The binder covers a largely helical surface of a YlbF family regulator from Bacillota, where phenylalanines, leucines and methionines lie among glutamines and acidic side chains. It is a minibinder of 63 residues, with two helices that rest against this surface.

Target sequence: MSIIEKARELAGSLSGSKELATMREAEKMMLENQEARNSIAQFDEKQKAYQAAQAQGQDLTEEQMKELEELELKMLNNPYVYNFFKAQQEFQAILESINNIIGEAIGVKPQGCGCEEDSCGCGPTGDEPCGGCSGCA

Starting binder: SMSPAAALLRYLHLVTYIKLLRVERRERRTGRRREARREAERIERARRLTMDVVQAIYDREEQ

Predicted complex (target, then binder):
Amino acid sequence: MSIIEKARELAGSLSGSKELATMREAEKMMLENQEARNSIAQFDEKQKAYQAAQAQGQDLTEEQMKELEELELKMLNNPYVYNFFKAQQEFQAILESINNIIGEAIGVKPQGCGCEEDSCGCGPTGDEPCGGCSGCA
Amino acid sequence: SMSPAAALLRYLHLVTYIKLLRVERRERRTGRRREARREAERIERARRLTMDVVQAIYDREEQ
């Protein structure tokens, strides 16, 4: 079986995966719920305003950060939004795992985890080797 | 009246923005710039990967 045929099999498994199906169903339910839509729109409006100010060089104040965090909490207190968030996170984790498996197999280090002096903290103790760069969670 | 694809992409953007704010706050409290940069890069890479796949799925269904 060629590499391309195996890639098509992987794509088929991904398209039929429980994780994708759960995420799509959760999204549909979220979009049908008016309170969910309203909470997302409220956060989106505020985030866009603050992001535009940041692009003009204005740093967020602690009060603005707290406001965004309160809007996030309000949004995630909606069970439809929460279910979608969880399902999206699980699907994203699958995609990340696939990407890491391919990278490891061909000997490519993930971008951003290179041993650049600033990008590899080597743990808080400072004595451990940087073998655990992927463990920065 | 928002399409499913547009709604999902907007949600991914919002969630990513919050995650990055948390990374920034932690950096300000701990001073660990390298760790914060690595985490931010991981967050953005994951969003982009998910966004590309989701966009492709929904674009295909619009045909």

All structures and outcomes here are computed rather than measured, and real binding may differ. Mutations are always in the binder, and residues are the binder's unless assigned to the target.

## Y58H and E61D

Do Y58H and E61D make a better binder, a worse one or an equivalent one? The prediction is roughly equivalent, so the starting design stays. On helix 2, H58 gives up the tyrosine's hydrogen bond to target E27, while the shorter D61 keeps the salt bridge to target R24 as the binder shifts. That hydrogen bond therefore seems dispensable.

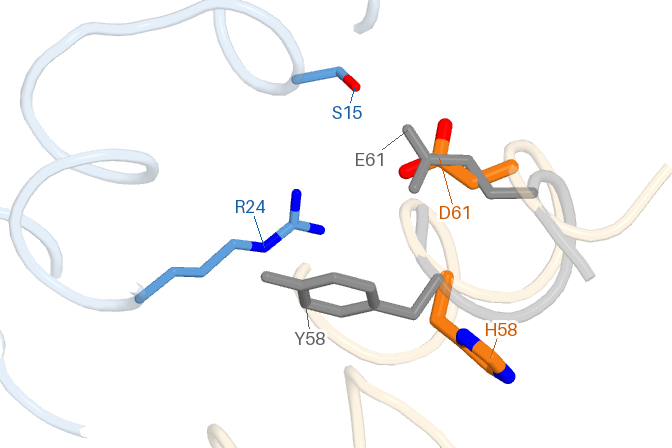
Y58H and E61D near target S15 and R24, with the old binder laid onto the new pose, old side chains gray, new ones orange and target residues blue. Here and below, any dashes link polar atoms that lie close in one sampled model; only those that persist from model to model count as bonds in the text.

## E24D and E61D

Does pairing E24D with E61D hurt or help binding? It is predicted to hurt. E24 on helix 1 only grazes target M65, and E61 pairs with target R24. With both acids shortened, the binder cannot be placed reliably. D61 is tolerated alongside H58, which casts suspicion on D24 or the combination, though the contacts offer no clear cause.

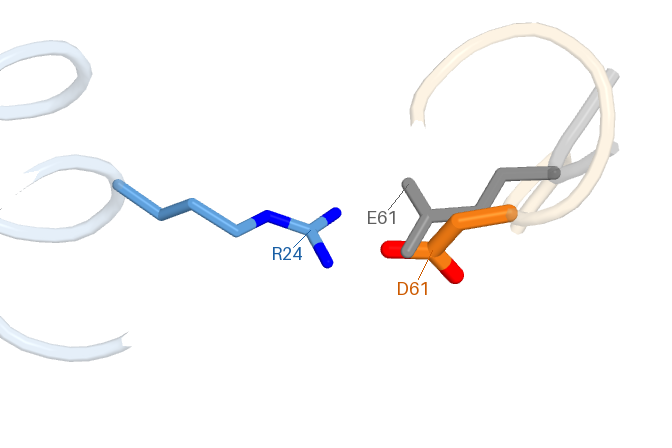
E61D beside target R24, with the variant laid onto the earlier pose.

## R34T and R42W

With R34T and R42W, does the binder become less sticky? Yes, it is expected to be far less sticky, and its position becomes uncertain. Beforehand, R34 lies against target D118, C120 and G121, and R42 brushes target E96. Removing two positive charges from helix 2 near acidic residues may weaken the attraction.

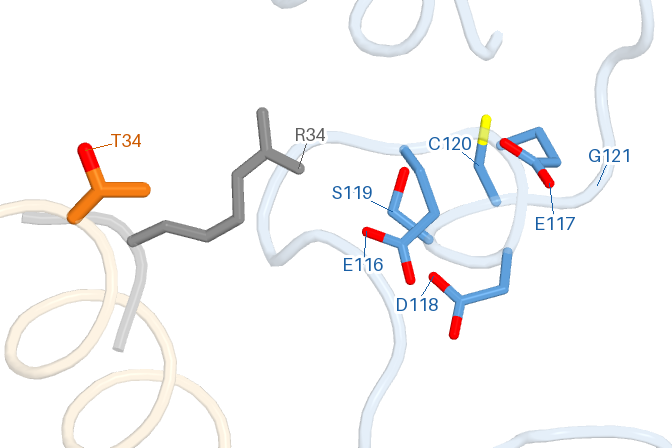
R34T with the target stretch from E116 to G121.

## L8S and R28E

How would you rate L8S with R28E: helpful, harmful or neutral? Harmful, by prediction. On helix 1, S8 adds a hydrogen bond to target E27 but loses the leucine's contact with target F84, probably a poor trade. R28E reverses a charge near target E62 and M65, and the glutamate finds no lasting partner. Either change could be responsible.

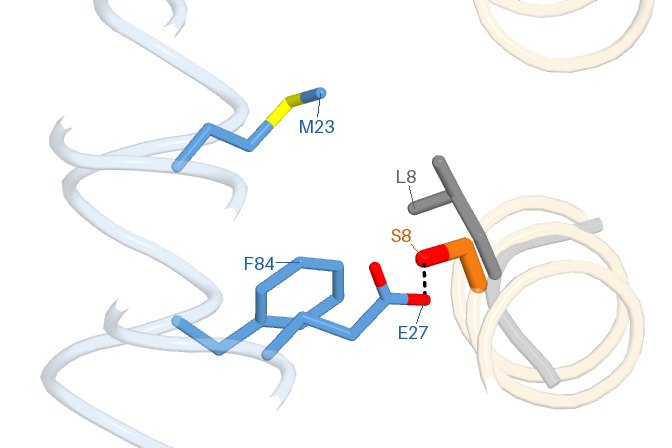
L8S among target M23, E27 and F84.

## R10M and R34E

Is R10M with R34E an upgrade? No, it is a predicted downgrade. On helix 1, M10 exchanges a salt bridge with target D44 for packing against target I40 and D44. E34 loses the arginine's hold on the target's tail, perhaps repelled by its acids, and the binder shifts. The starting design remains the best so far.

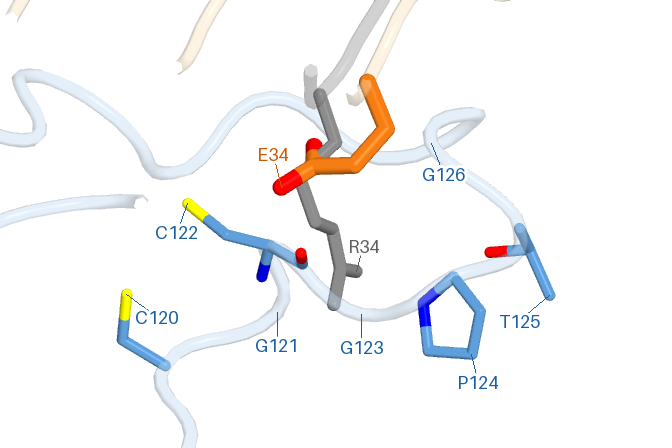
R34E with the target stretch from C120 to G126.

## K19Q and R47K

Before K19Q and R47K go on an order sheet, do they hurt binding? No, they are predicted to help, and both carry forward. Before and after, position 19 on helix 1 only skims target Q89 and Q92, and position 47 on helix 2 skims target Q92.

The benefit may be indirect. R42 gains a salt bridge to target E96, Y17 packs against target Q54, and T50 replaces A46 against target Q92, although Y58 loses its hydrogen bond to target E27.

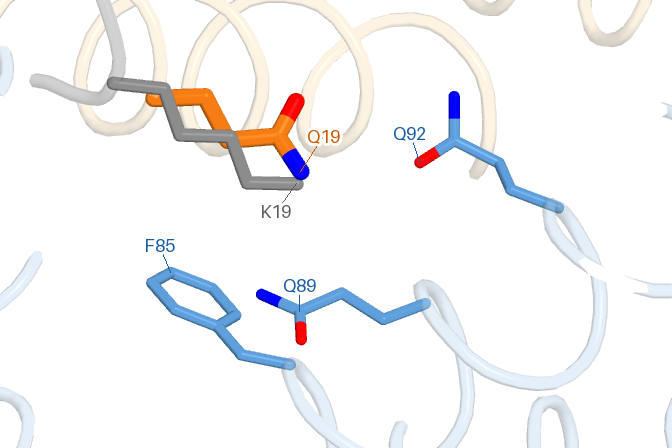
K19Q near target F85, Q89 and Q92.

## R29L and E61N

Do R29L and E61N leave the binder better, worse or equivalent? It is predicted to be worse than the best design so far. Position 29 on helix 1 has no stable target contact in either form. Neutral N61 loses the salt bridge to target R24 and merely grazes target S15, making the missing charge the likelier cause.

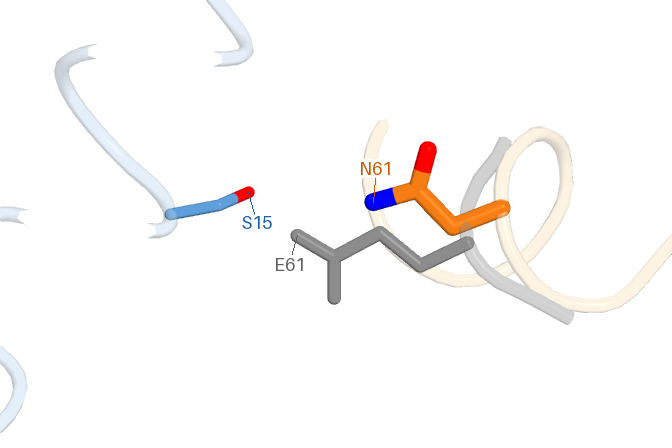
E61N near target S15, with the old binder laid onto the new pose.

## R10F and T50E

Would you say R10F and T50E hurt or help? They help predicted binding greatly, and both join the best design so far. On helix 2, T50 touches target Q92 and L95. The longer E50 keeps those contacts, reaches target Q88 and F91, and hydrogen-bonds to both glutamines, whose amides suit a carboxylate.

F10 rests against target D44 in place of the arginine's salt bridge. The new hydrogen bonds are an appealing explanation, but the two mutations arrive together and their shares are unknown.

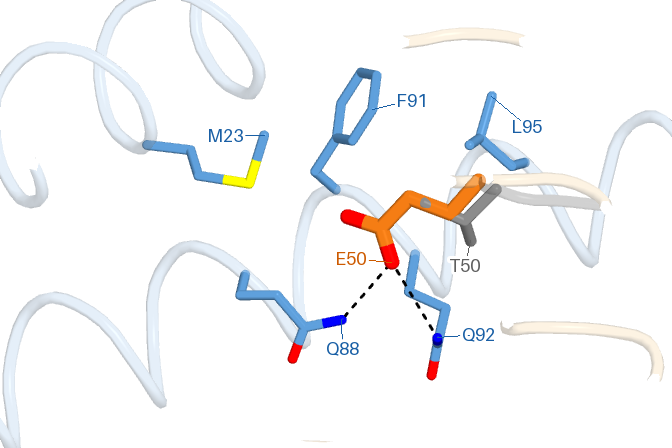
T50E among target M23, Q88, F91, Q92 and L95.

## R25Q and R45P

Does the binder lose stickiness with R25Q and R45P? Yes, the predicted loss is large, and no dependable bound arrangement emerges. In the best design so far, R25 on helix 1 lies along target M65 and E69 and forms a salt bridge with target E72, which glutamine cannot do. R45 hardly meets target Q111, but proline there could disrupt helix 2.

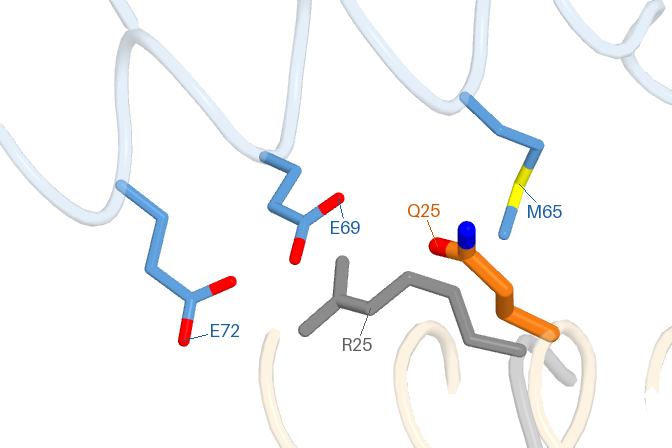
R25Q near target M65, E69 and E72, with the variant laid onto the earlier pose.

## Y11L and V15A

Are Y11L and V15A helpful, harmful or neutral? They are computed to help, and both are kept. These helix 1 side chains both shrink. L11 retains target E27, M30, I40 and F84 while releasing target L31, and A15 retains target F85 while releasing target Q88. F10 now reaches target I40, so smaller residues may let the helix settle more comfortably on this hydrophobic patch.

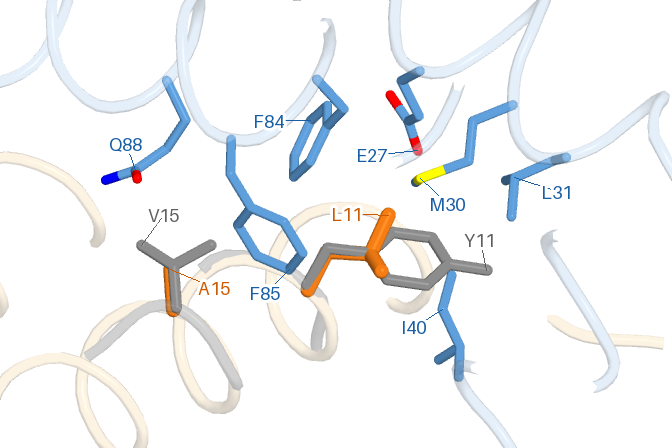
Y11L and V15A with target E27, M30, L31, I40, F84, F85 and Q88.

## R28S and Y58M

Would R28S with Y58M be an upgrade? No, it is a steep predicted downgrade, with the binder's placement left in doubt. By now R28 hydrogen-bonds to the backbone of target L60, pairs with target E62 and leans on target M65. Serine has neither the reach nor the charge to do all this. Y58 only brushes target R24 and E27, so the arginine seems the greater loss.

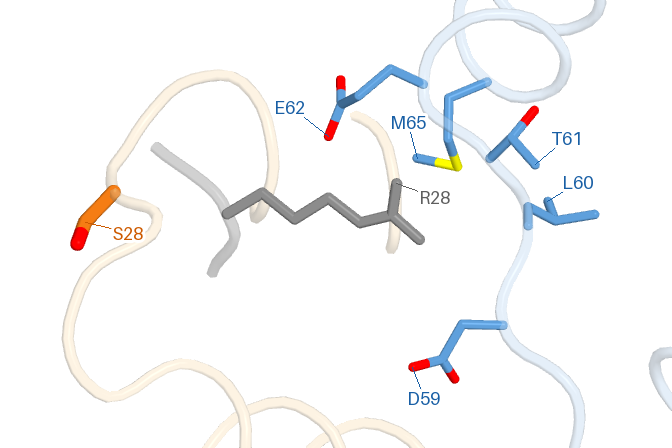
R28S near target D59 to E62 and M65, with the variant laid onto the earlier pose.

## L21Q and E50F

If you ordered L21Q with E50F, should you expect binding to suffer? Yes, it is predicted to suffer badly. L21 on helix 1 nestles against target F43, M65 and L68, whereas polar Q21 makes only glancing contacts. F50 keeps the glutamate's packing partners and adds target M23, but loses both hydrogen bonds. Each mutation plausibly removes chemistry that suits its surroundings.

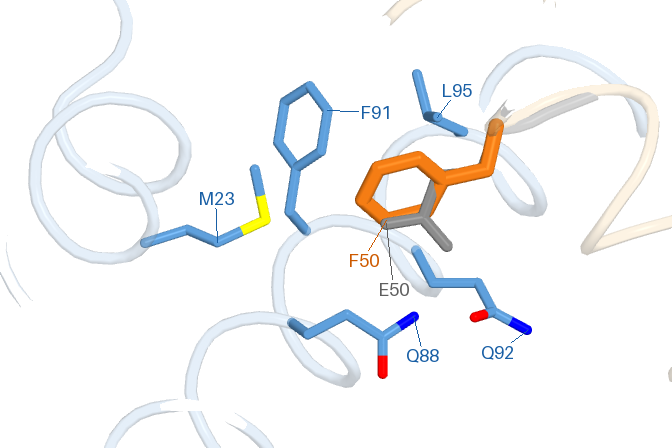
E50F among target M23, Q88, F91, Q92 and L95.

## L8S and R22Q

Is the design with L8S and R22Q less sticky? Yes, less sticky as modelled. S8 again hydrogen-bonds to target E27 and leaves target F84. Further along helix 1, Q22 turns a salt bridge with target E72 into a hydrogen bond. Both designs containing S8 fare worse, which suggests leucine is useful there, though neither tests it alone.

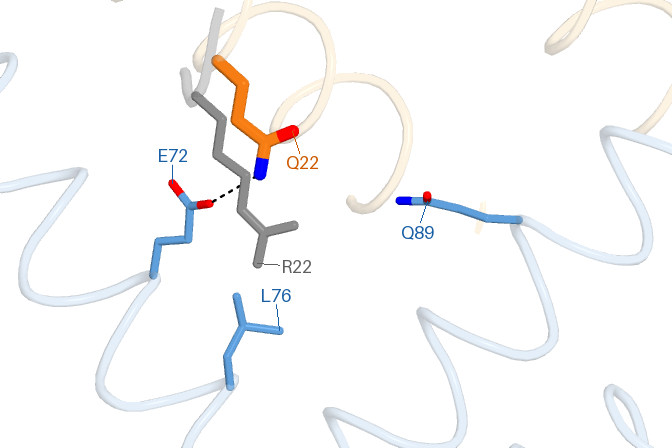
R22Q near target E72, L76 and Q89.

## L12F and Y17I

How would you judge L12F with Y17I: better, worse or equivalent? It is predicted to bind far worse. On helix 1, the bulkier F12 loses the leucine's close contact with target Q88. I17 keeps target F43 and Q47 but loses target L68 and Q54, having no hydroxyl for the hydrogen bond to the latter. The binder shifts and E50 leaves target F91, suggesting that the disturbance reaches both helices.

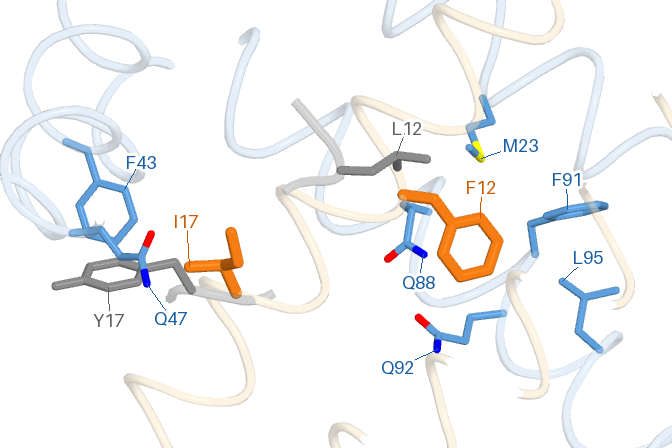
L12F and Y17I with target residues including F43, Q47, Q88 and F91.

## L21M and R25K

Do L21M and R25K help or hurt? They hurt predicted binding. M21 keeps target F43 and L68 but swaps target M65 for E69. K25 forms its salt bridge with target E69 instead of E72, and both it and R28 lose target M65. Although hydrophobicity and charge are conserved, losing the packing around that methionine may be costly.

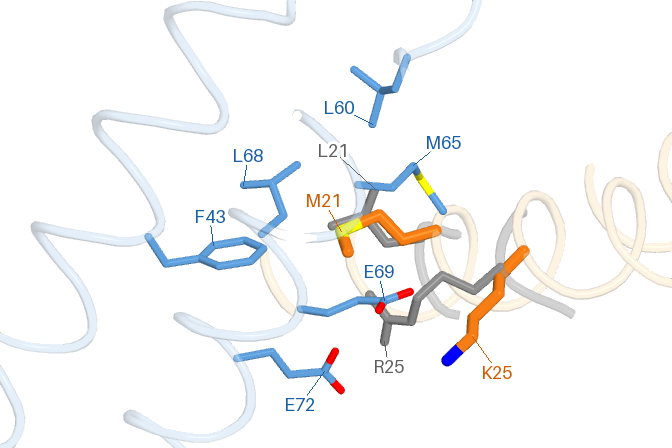
L21M and R25K with target F43, L60, M65, L68, E69 and E72.

## I18L and R34Q

What is your rating for I18L with R34Q: helpful, harmful or neutral? About neutral in the prediction, so neither is kept. On helix 1, L18 retains target F43 and E72 and adds target M75 and F85, with no evident benefit from the extra packing. At this stage position 34 has no persistent target contact as either arginine or glutamine.

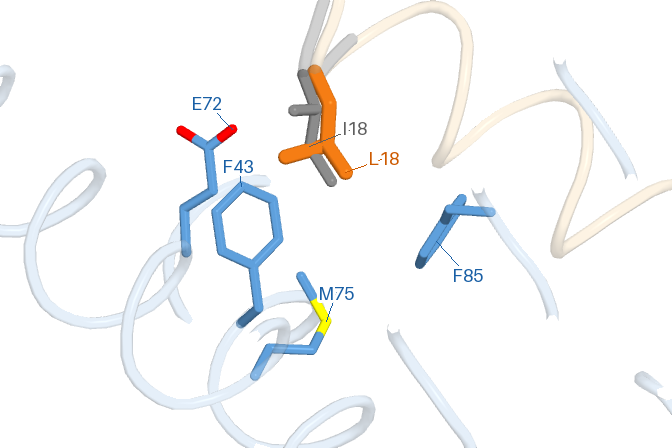
I18L among target F43, E72, M75 and F85.

## L12K and L49M

Do L12K and L49M amount to an upgrade? No, they are a large predicted downgrade. K12 still meets target Q88, and M49 on helix 2 adds target E96 to the leucine's contacts with target L95 and N99. However, E50 loses its hydrogen bonds to target Q88 and Q92. A lysine beside that network may disturb it, although M49 cannot be excluded.

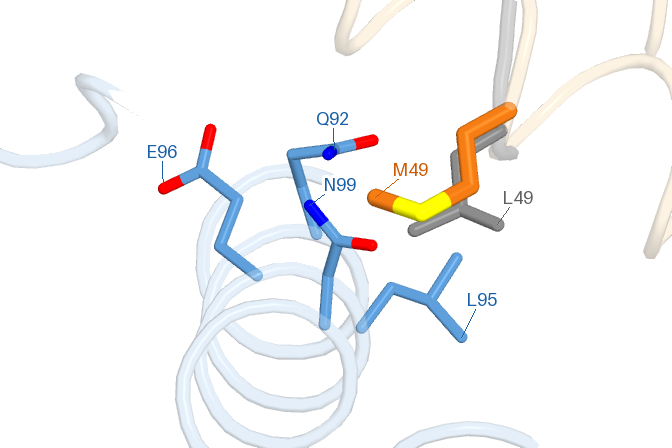
L49M near target Q92, L95, E96 and N99.

## What the target favors

The best design overall carries R10F, Y11L, V15A, K19Q, R47K and T50E. It has a confidently modelled interface and is predicted to bind far better than the start.

Final binder: SMSPAAALLFLLHLATYIQLLRVERRERRTGRRREARREAERIERAKRLEMDVVQAIYDREEQ

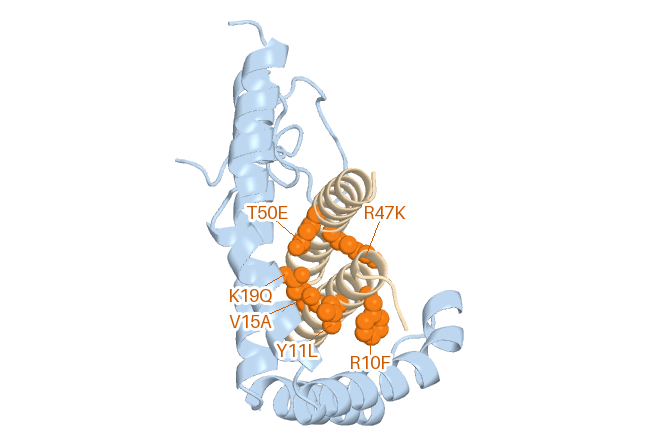
The final complex, with the target pale blue, the binder pale orange and side chains that differ from the start as orange spheres.

Since the mutations come in pairs, preferences at single positions are inferences. Along helix 1, the predictions favor a hydrophobic face: L8 and L11 against target F84, a small A15 against target F85, and L14, I18 and L21 around target F43, with leucine also tolerated at 18. They favor leucine at 12, a tyrosine at 17 that reaches target Q54, and arginines at 22, 25 and 28 facing the target's acidic stretch from E62 to E72.

On helix 2, they favor glutamate at 50 bonding to target Q88 and Q92, with hydrophobic L49 and V53 on target L95 and I57 on target L20. R42 complements target E96, and an acid at 61 complements target R24. The predictions argue against removing the helix 1 arginines that meet the target, putting polar residues at 8, 12 or 21, introducing proline into helix 2, or giving up the hydrogen bonds at 17 and 50 for hydrophobic side chains.